# Reading a Nanobody Interface on a DeoR-Type Domain

## The target and its site

The target is the HTH deoR-type domain-containing protein from Candidatus Paracaedibacter acanthamoebae, possibly shown here as a single domain. Helix-turn-helix domains of this kind commonly bind DNA.

Target sequence: MPSNQIIKNKKAYYQHLAEASQYSLNITNWIIFFCHLILSVQLDTKDLVQFTLKKARFWTQYSDLLSPRQTKVIKRLFEAGKEGFVGGISAKKYMIIADCSKATATRDLALLVELGCLYQLEGGGRNTRYDLAI

The binder is a nanobody, a single antibody domain that reaches its target mainly through three loops, CDR1 to CDR3.

Starting nanobody: QVQLVESGGGLVQAGGSLRLSCAASGSITRIIGTGWYRQAPGKQRELVAVITSRGTTDYADSVEGRSTISSDNAKNTVYLQLSSLKPEDTAVYYCNALQQGPYNPGDRVIYWGQGTQVTVSS

This is the structural model for those sequences.
Amino acid sequence: MPSNQIIKNKKAYYQHLAEASQYSLNITNWIIFFCHLILSVQLDTKDLVQFTLKKARFWTQYSDLLSPRQTKVIKRLFEAGKEGFVGGISAKKYMIIADCSKATATRDLALLVELGCLYQLEGGGRNTRYDLAI
Amino acid sequence: QVQLVESGGGLVQAGGSLRLSCAASGSITRIIGTGWYRQAPGKQRELVAVITSRGTTDYADSVEGRSTISSDNAKNTVYLQLSSLKPEDTAVYYCNALQQGPYNPGDRVIYWGQGTQVTVSS
């Protein structure tokens, strides 16, 4: 009578299936965690490489066009890394870095925006802010 | 491609004036800025003046008050008027043009002219 053998084997089959399913889930979760970790490292590396390439491209385009004062400020913006200055750079921060008057800073910032080196951040009002156009 | 031809250089006595011209031809759409630069023997090239397509101008401290940059869009020409010339203004003067790329707004192409010699004698 094959039904009794099927019933006995059925119980053992479900135990092995449950155990394999649980062990497979644990291995699957570890594999998923490890893949996410590797992807996170690769994405961070990609971001750093992309920032480095954008910096090189920027200087290839602009190194001969900027005054020493303007170059100093742009270098400081790049030194802040891919995150840049929080909230962008203002005319006051430009004055401090470049050691120049407000009139000079305002004119330099306007020129840098028109040349495509910087862009104006939204919500400026009284405290207009700028970031690298990279 | 953009071609730039400088003219108006030459020998001038100290205190004199010159007008340099930078004529642009070729594919001159999307020019966002044009500048004048100079290089004296043994020195690095330095900015003299720049003008943007919107008319914003800027000048190096060494020539501010003695120079005027202007544009004539009908002739596709940018001028640099230099006055009260000094022997230290002796250099090769170059113009350039900064063009925005046609596909990516952030792409830039820079074109340089061959230069024109300005010599200021005392």

Residues are numbered sequentially along each chain, not by an antibody scheme. All structures here are modelled, and every statement about binding is a computed prediction, not a measurement.

The site combines helix residues, among them the target's Q61, Y62, E114 and L115, with loop residues such as S63 and L65. It offers greasy patches at L65, L111 and L115, acidic groups at D108 and E114, and basic ones at R69 and R107. In the starting model, the binder's CDR2 faces E114 and L111, while its CDR3 covers Q61, Y62, L65 and L115.

Each mutant is built from the template, the best design so far, which is replaced only when a mutant is predicted to bind better.

## CDR3 at Y62, CDR2 at E114

The first substitution is R108D, in CDR3. By the model's reckoning, this mutant is a weaker binder than the template. R108 packs on the target's Q61 and Y62, and its side chain hydrogen-bonds to Y62 and to the backbone of L115. D108 on the binder gets no reliable placement. Swapping a long, positive side chain for a short, negative one probably forfeits those contacts.

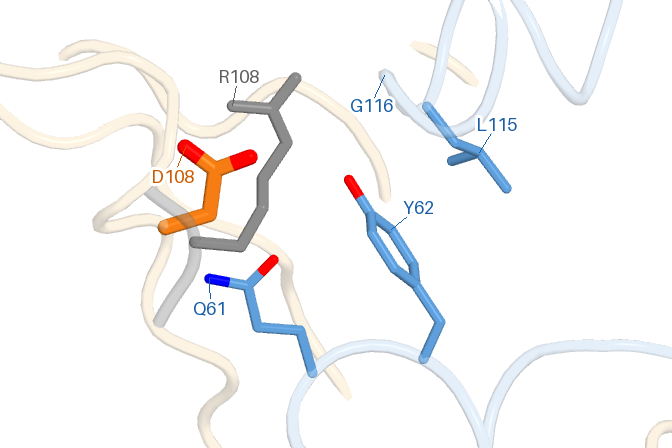
R108D laid onto the earlier design's pose, with the target's Q61, Y62, L115 and G116. Only one of the repeated predictions is pictured each time, with dashes for its possible hydrogen bonds; a bond that most other predictions lack is treated as absent in the text.

R108L tests the same position with a greasy side chain. Predicted affinity for the target is reduced. Leucine cannot hydrogen-bond through its side chain, so the links to Y62 and the L115 backbone are likely lost, though the model gives no trustworthy view of what replaces them.

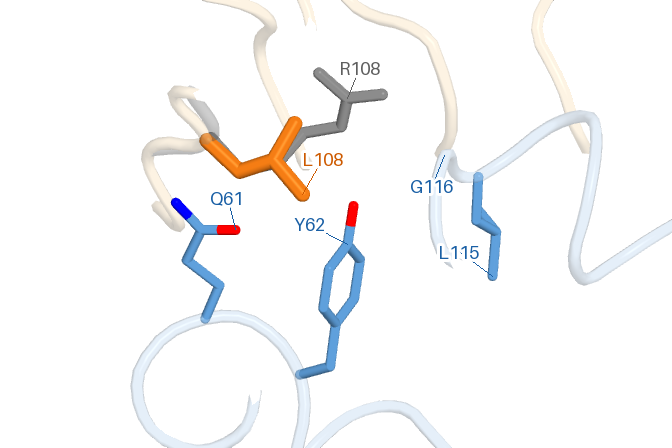
R108L laid onto the earlier design's pose, near the target's Q61, Y62, L115 and G116.

R54I moves to CDR2. In the prediction, this mutant behaves as a compromised binder. R54 packs on the target's E114, and isoleucine removes a positive charge beside that acidic residue, which may explain the loss. The new side chain's position is uncertain.

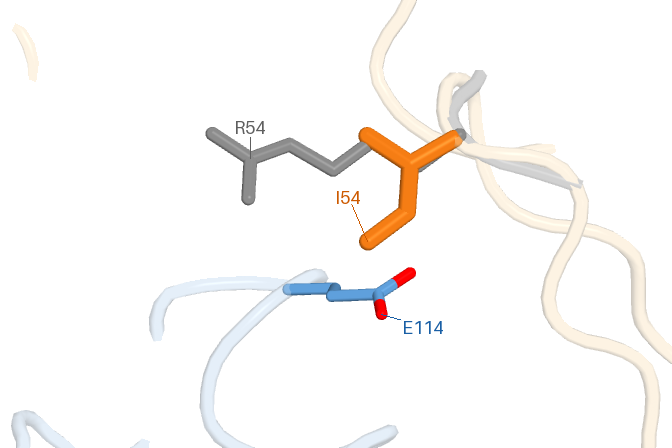
R54I laid onto the earlier design's pose, beside the target's E114.

T56Y changes another CDR2 residue facing E114. The computed affinity it confers trails that of the template. T56 hydrogen-bonds to E114. Tyrosine keeps a hydroxyl but is far bulkier, so size is the likelier problem; its contacts cannot be read with confidence.

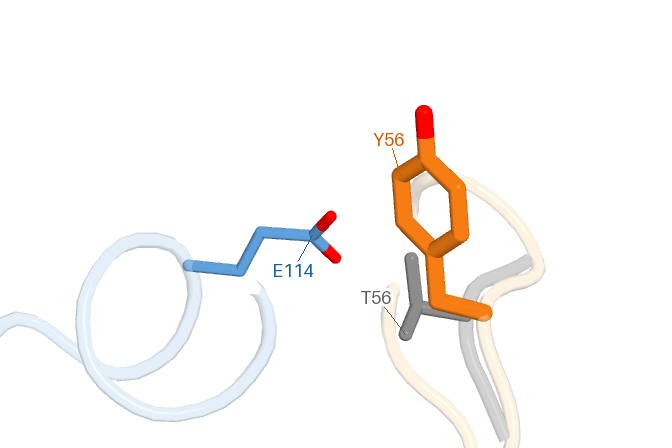
T56Y laid onto the earlier design's pose, beside the target's E114.

R54Y + G106L pairs a CDR2 substitution with one in CDR3. The binder bearing both is predicted to stick to the target worse than the template. R54 packs on E114, whereas G106 makes only marginal contact with Q61. Tyrosine, like isoleucine, lacks arginine's charge, but the pair does not show which substitution does the harm, and neither new side chain is placed reliably.

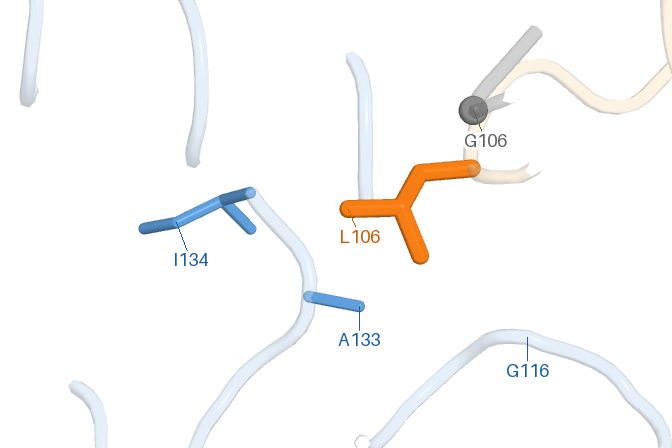
G106L laid onto the earlier design's pose, with the target's G116, A133 and I134.

## The L65 and L115 surface, with CDR2 alongside

L98F enlarges a greasy CDR3 side chain. By the model's reckoning, it makes a weaker binder than the template. L98 packs on the target's L65 and L115. Phenylalanine is also greasy, so polarity is not the issue; its larger ring may fit less well, but the uncertain model cannot confirm this.

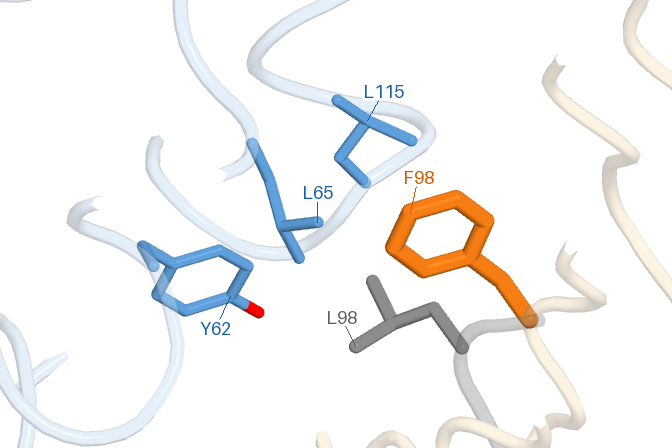
L98F near the target's Y62, L65 and L115.

T52S, in CDR2, trims a single methyl group. Predicted affinity is nonetheless reduced. T52 both hydrogen-bonds to and packs on E114. Serine retains the hydroxyl, so the lost methyl may matter for packing, although its modelled contacts are too unsure to use.

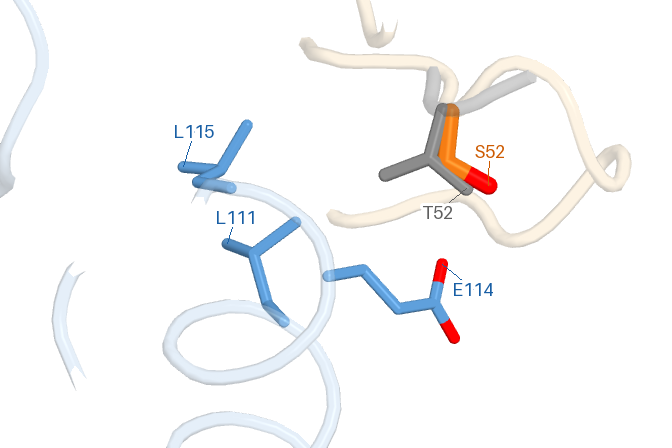
T52S laid onto the earlier design's pose, with the target's L111, E114 and L115.

D58Y + L98F joins a CDR2 substitution to the CDR3 change already seen alone. This mutant behaves, in the prediction, as a binder equivalent to the template, which therefore stays in place. D58 hydrogen-bonds to the target's Q70 and packs on L111, but sits near D108, a like charge. Y58 keeps the L111 packing and hydrogen-bonds to R69 instead. F98 packs on Y62 as well as L65 and L115, while R108 loses its side-chain contacts with Y62. Gains and losses seem to offset each other. Since L98F alone is predicted to be weaker, D58Y may compensate for it, but D58Y is never tested alone.

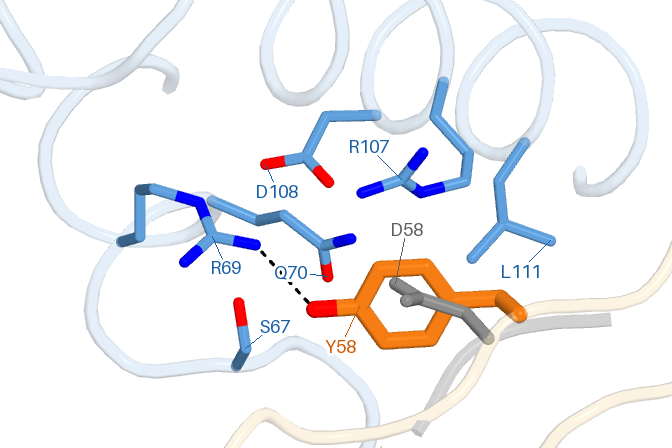
D58Y near the target's S67, R69, Q70, R107, D108 and L111.

L98N puts a polar side chain at position 98. The computed affinity it confers trails that of the template. An amide is a poor substitute for leucine against the greasy L65 and L115, a plausible reason for the drop. No dependable new contacts emerge.

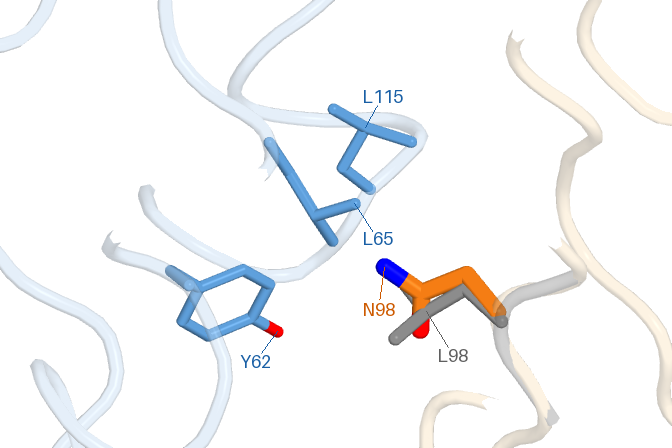
L98N laid onto the earlier design's pose, near the target's Y62, L65 and L115.

G33N + N96M alters CDR1 and CDR3 together. The binder bearing both is predicted to stick to the target worse than the template. Originally, G33 only grazes L115 and N96 only grazes L65. Both replacements are larger and may crowd the site, but the contacts neither settle this nor separate the two effects.

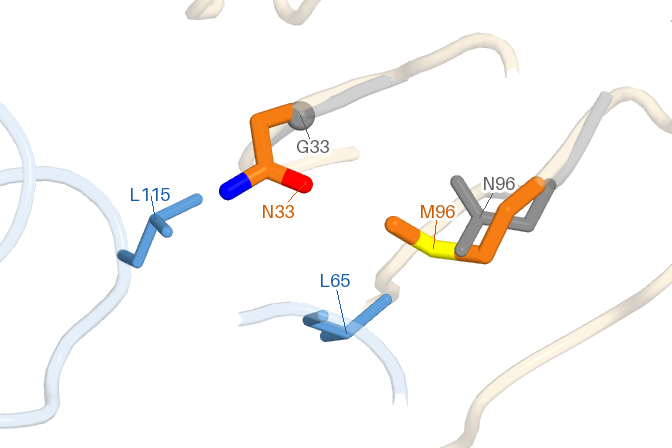
G33N and N96M laid onto the earlier design's pose, near the target's L65 and L115.

## Returning to T56, R108 and L98

T56V + D107I makes one substitution in CDR2 and one in CDR3. By the model's reckoning, the mutant is a weaker binder than the template. Valine is close to threonine in size but lacks the hydroxyl that bonds to E114, a likely cost. D107, which only skims Q61, also loses its charge, so the blame cannot be assigned.

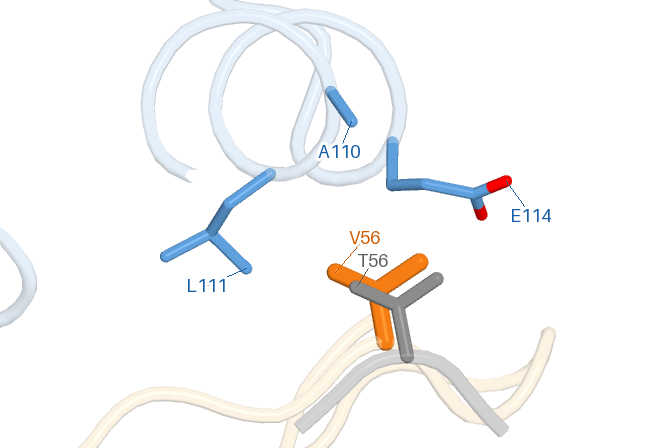
T56V near the target's A110, L111 and E114.

T56K + R108L brings a positive charge to CDR2 while removing one from CDR3. Predicted affinity is reduced. Lysine might be expected to suit the acidic E114, but R108L is already predicted to weaken binding alone, so this mutant says little about T56K. Neither new side chain has a dependable position.

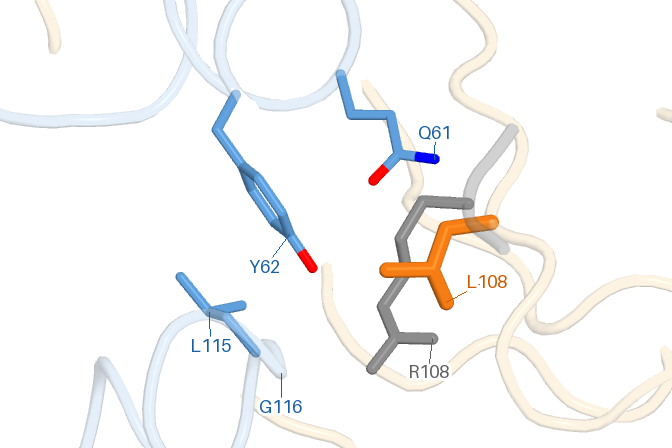
R108L laid onto the earlier design's pose, near the target's Q61, Y62, L115 and G116.

L98A keeps position 98 nonpolar but shortens it. In the prediction, the mutant behaves as a compromised binder. Alanine is probably too small to replace leucine's packing on L65 and L115, though its own contacts remain unresolved.

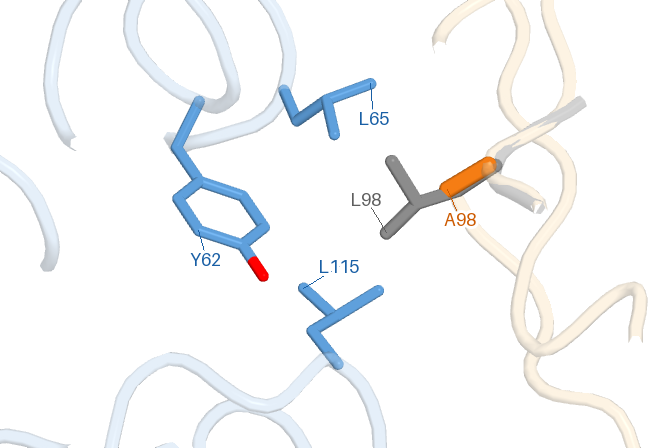
L98A near the target's Y62, L65 and L115.

## The Q61 to L65 stretch, E114 and L115

I110Q replaces a greasy CDR3 side chain with a polar one. The computed affinity it confers far exceeds that of the template. I110 packs on L65; Q110 keeps that packing, and its side chain adds hydrogen bonds to the backbone of Q61 and S63. These new bonds, which isoleucine's side chain could not make, plausibly drive the large gain. L98 also now packs on Y62, and W112 on L65. I110Q is carried forward in the new template.

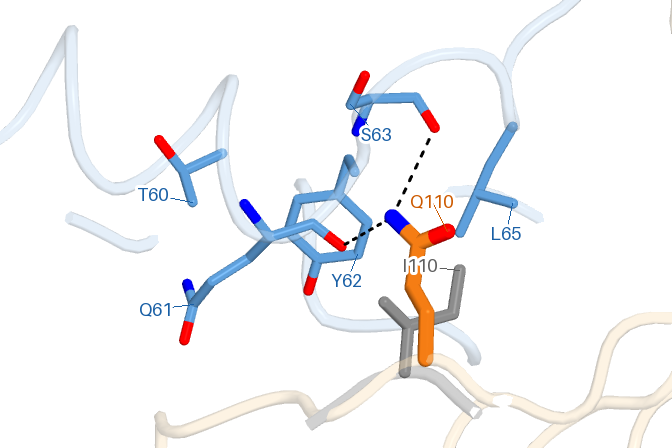
I110Q near the target's T60, Q61, Y62, S63 and L65.

V50F + R54K makes two CDR2 substitutions in that template. The binder bearing them is predicted to stick to the target better than the template. V50 packs on L111, whereas the larger, aromatic F50 packs on L115. K54 keeps both the positive charge and the packing on E114. The gain comes despite the loss of two salt bridges, D58 to the target's R69 and E64 to its R107, and of L47's packing on S67. F50's greasy contact may help, but the two substitutions are not separated. Both join I110Q in the template.

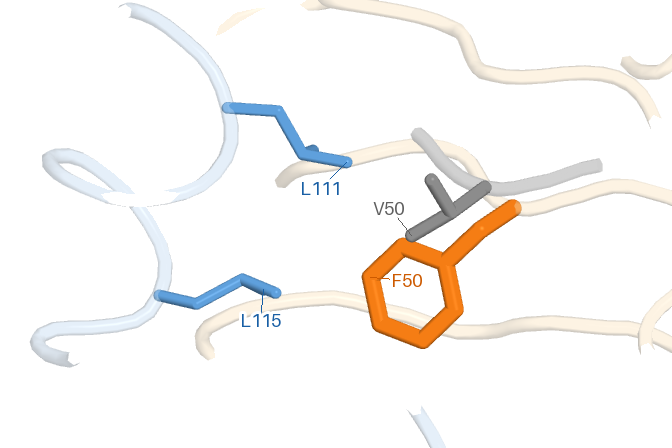
V50F near the target's L111 and L115.

R108Y returns to CDR3. By the model's reckoning, this mutant is a far weaker binder than the template. In the template, R108 packs on Q61 and Y62, its side chain bonds to Y62 and the L115 backbone, and its own backbone bonds to Q61. Tyrosine is polar and aromatic but lacks arginine's positive charge, which may be part of the loss. The model does not place it confidently.

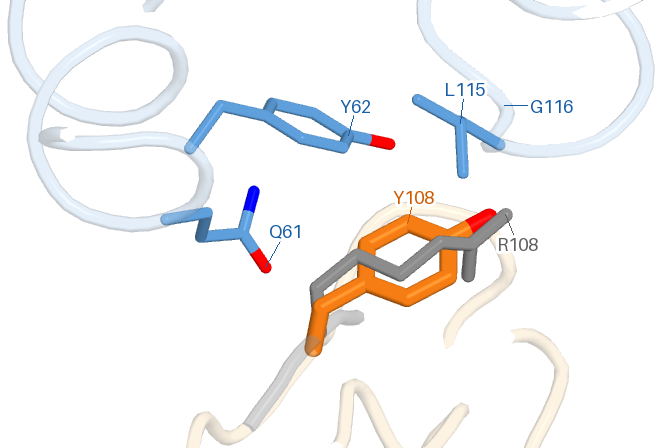
R108Y laid onto the earlier design's pose, near the target's Q61, Y62, L115 and G116.

## The complete interface

The best design overall carries I110Q, V50F and R54K, and is predicted to bind far better than the starting nanobody.

Final nanobody: QVQLVESGGGLVQAGGSLRLSCAASGSITRIIGTGWYRQAPGKQRELVAFITSKGTTDYADSVEGRSTISSDNAKNTVYLQLSSLKPEDTAVYYCNALQQGPYNPGDRVQYWGQGTQVTVSS

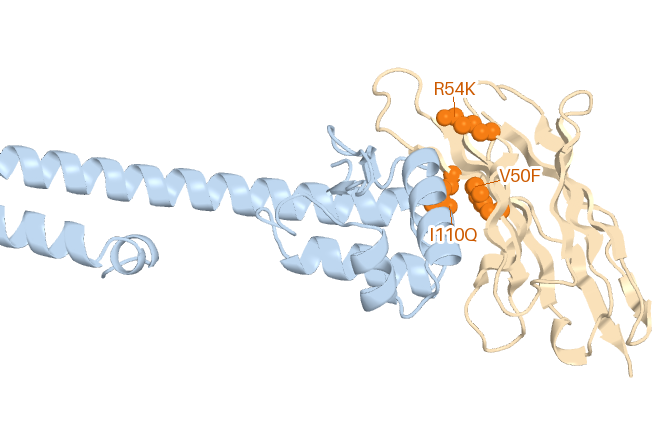
The whole final complex, with the target pale blue, the binder pale orange and the side chains that differ from the start as orange spheres.

## What this target wants from a binder

The predictions favor a CDR3 that combines polar reach with a greasy anchor. Position 110 wants a side chain that can hydrogen-bond to the backbone of Q61 and S63 while still packing on L65; glutamine does both. Position 108 wants arginine: aspartate, leucine and tyrosine are each predicted to be worse. Position 98 favors leucine over alanine, asparagine or phenylalanine, although phenylalanine is tolerated alongside D58Y.

In CDR2, the acidic E114 sets the terms. Position 54 appears to want a positive charge: isoleucine alone is predicted to weaken binding, while lysine appears in an improved pair. Threonine is the best choice tried at 52 and 56, where a small side chain with a hydroxyl seems to suit E114; the evidence at 56 is cleanest against tyrosine, since valine and lysine were tested only in pairs. Phenylalanine at 50 is promising against L115, but its share of the gain is unknown.

What to avoid, then, is giving up R108, placing a polar or undersized side chain at 98, or adding bulk at 56. Enlarging G33 and N96 together is also disfavored, though which of them matters remains open.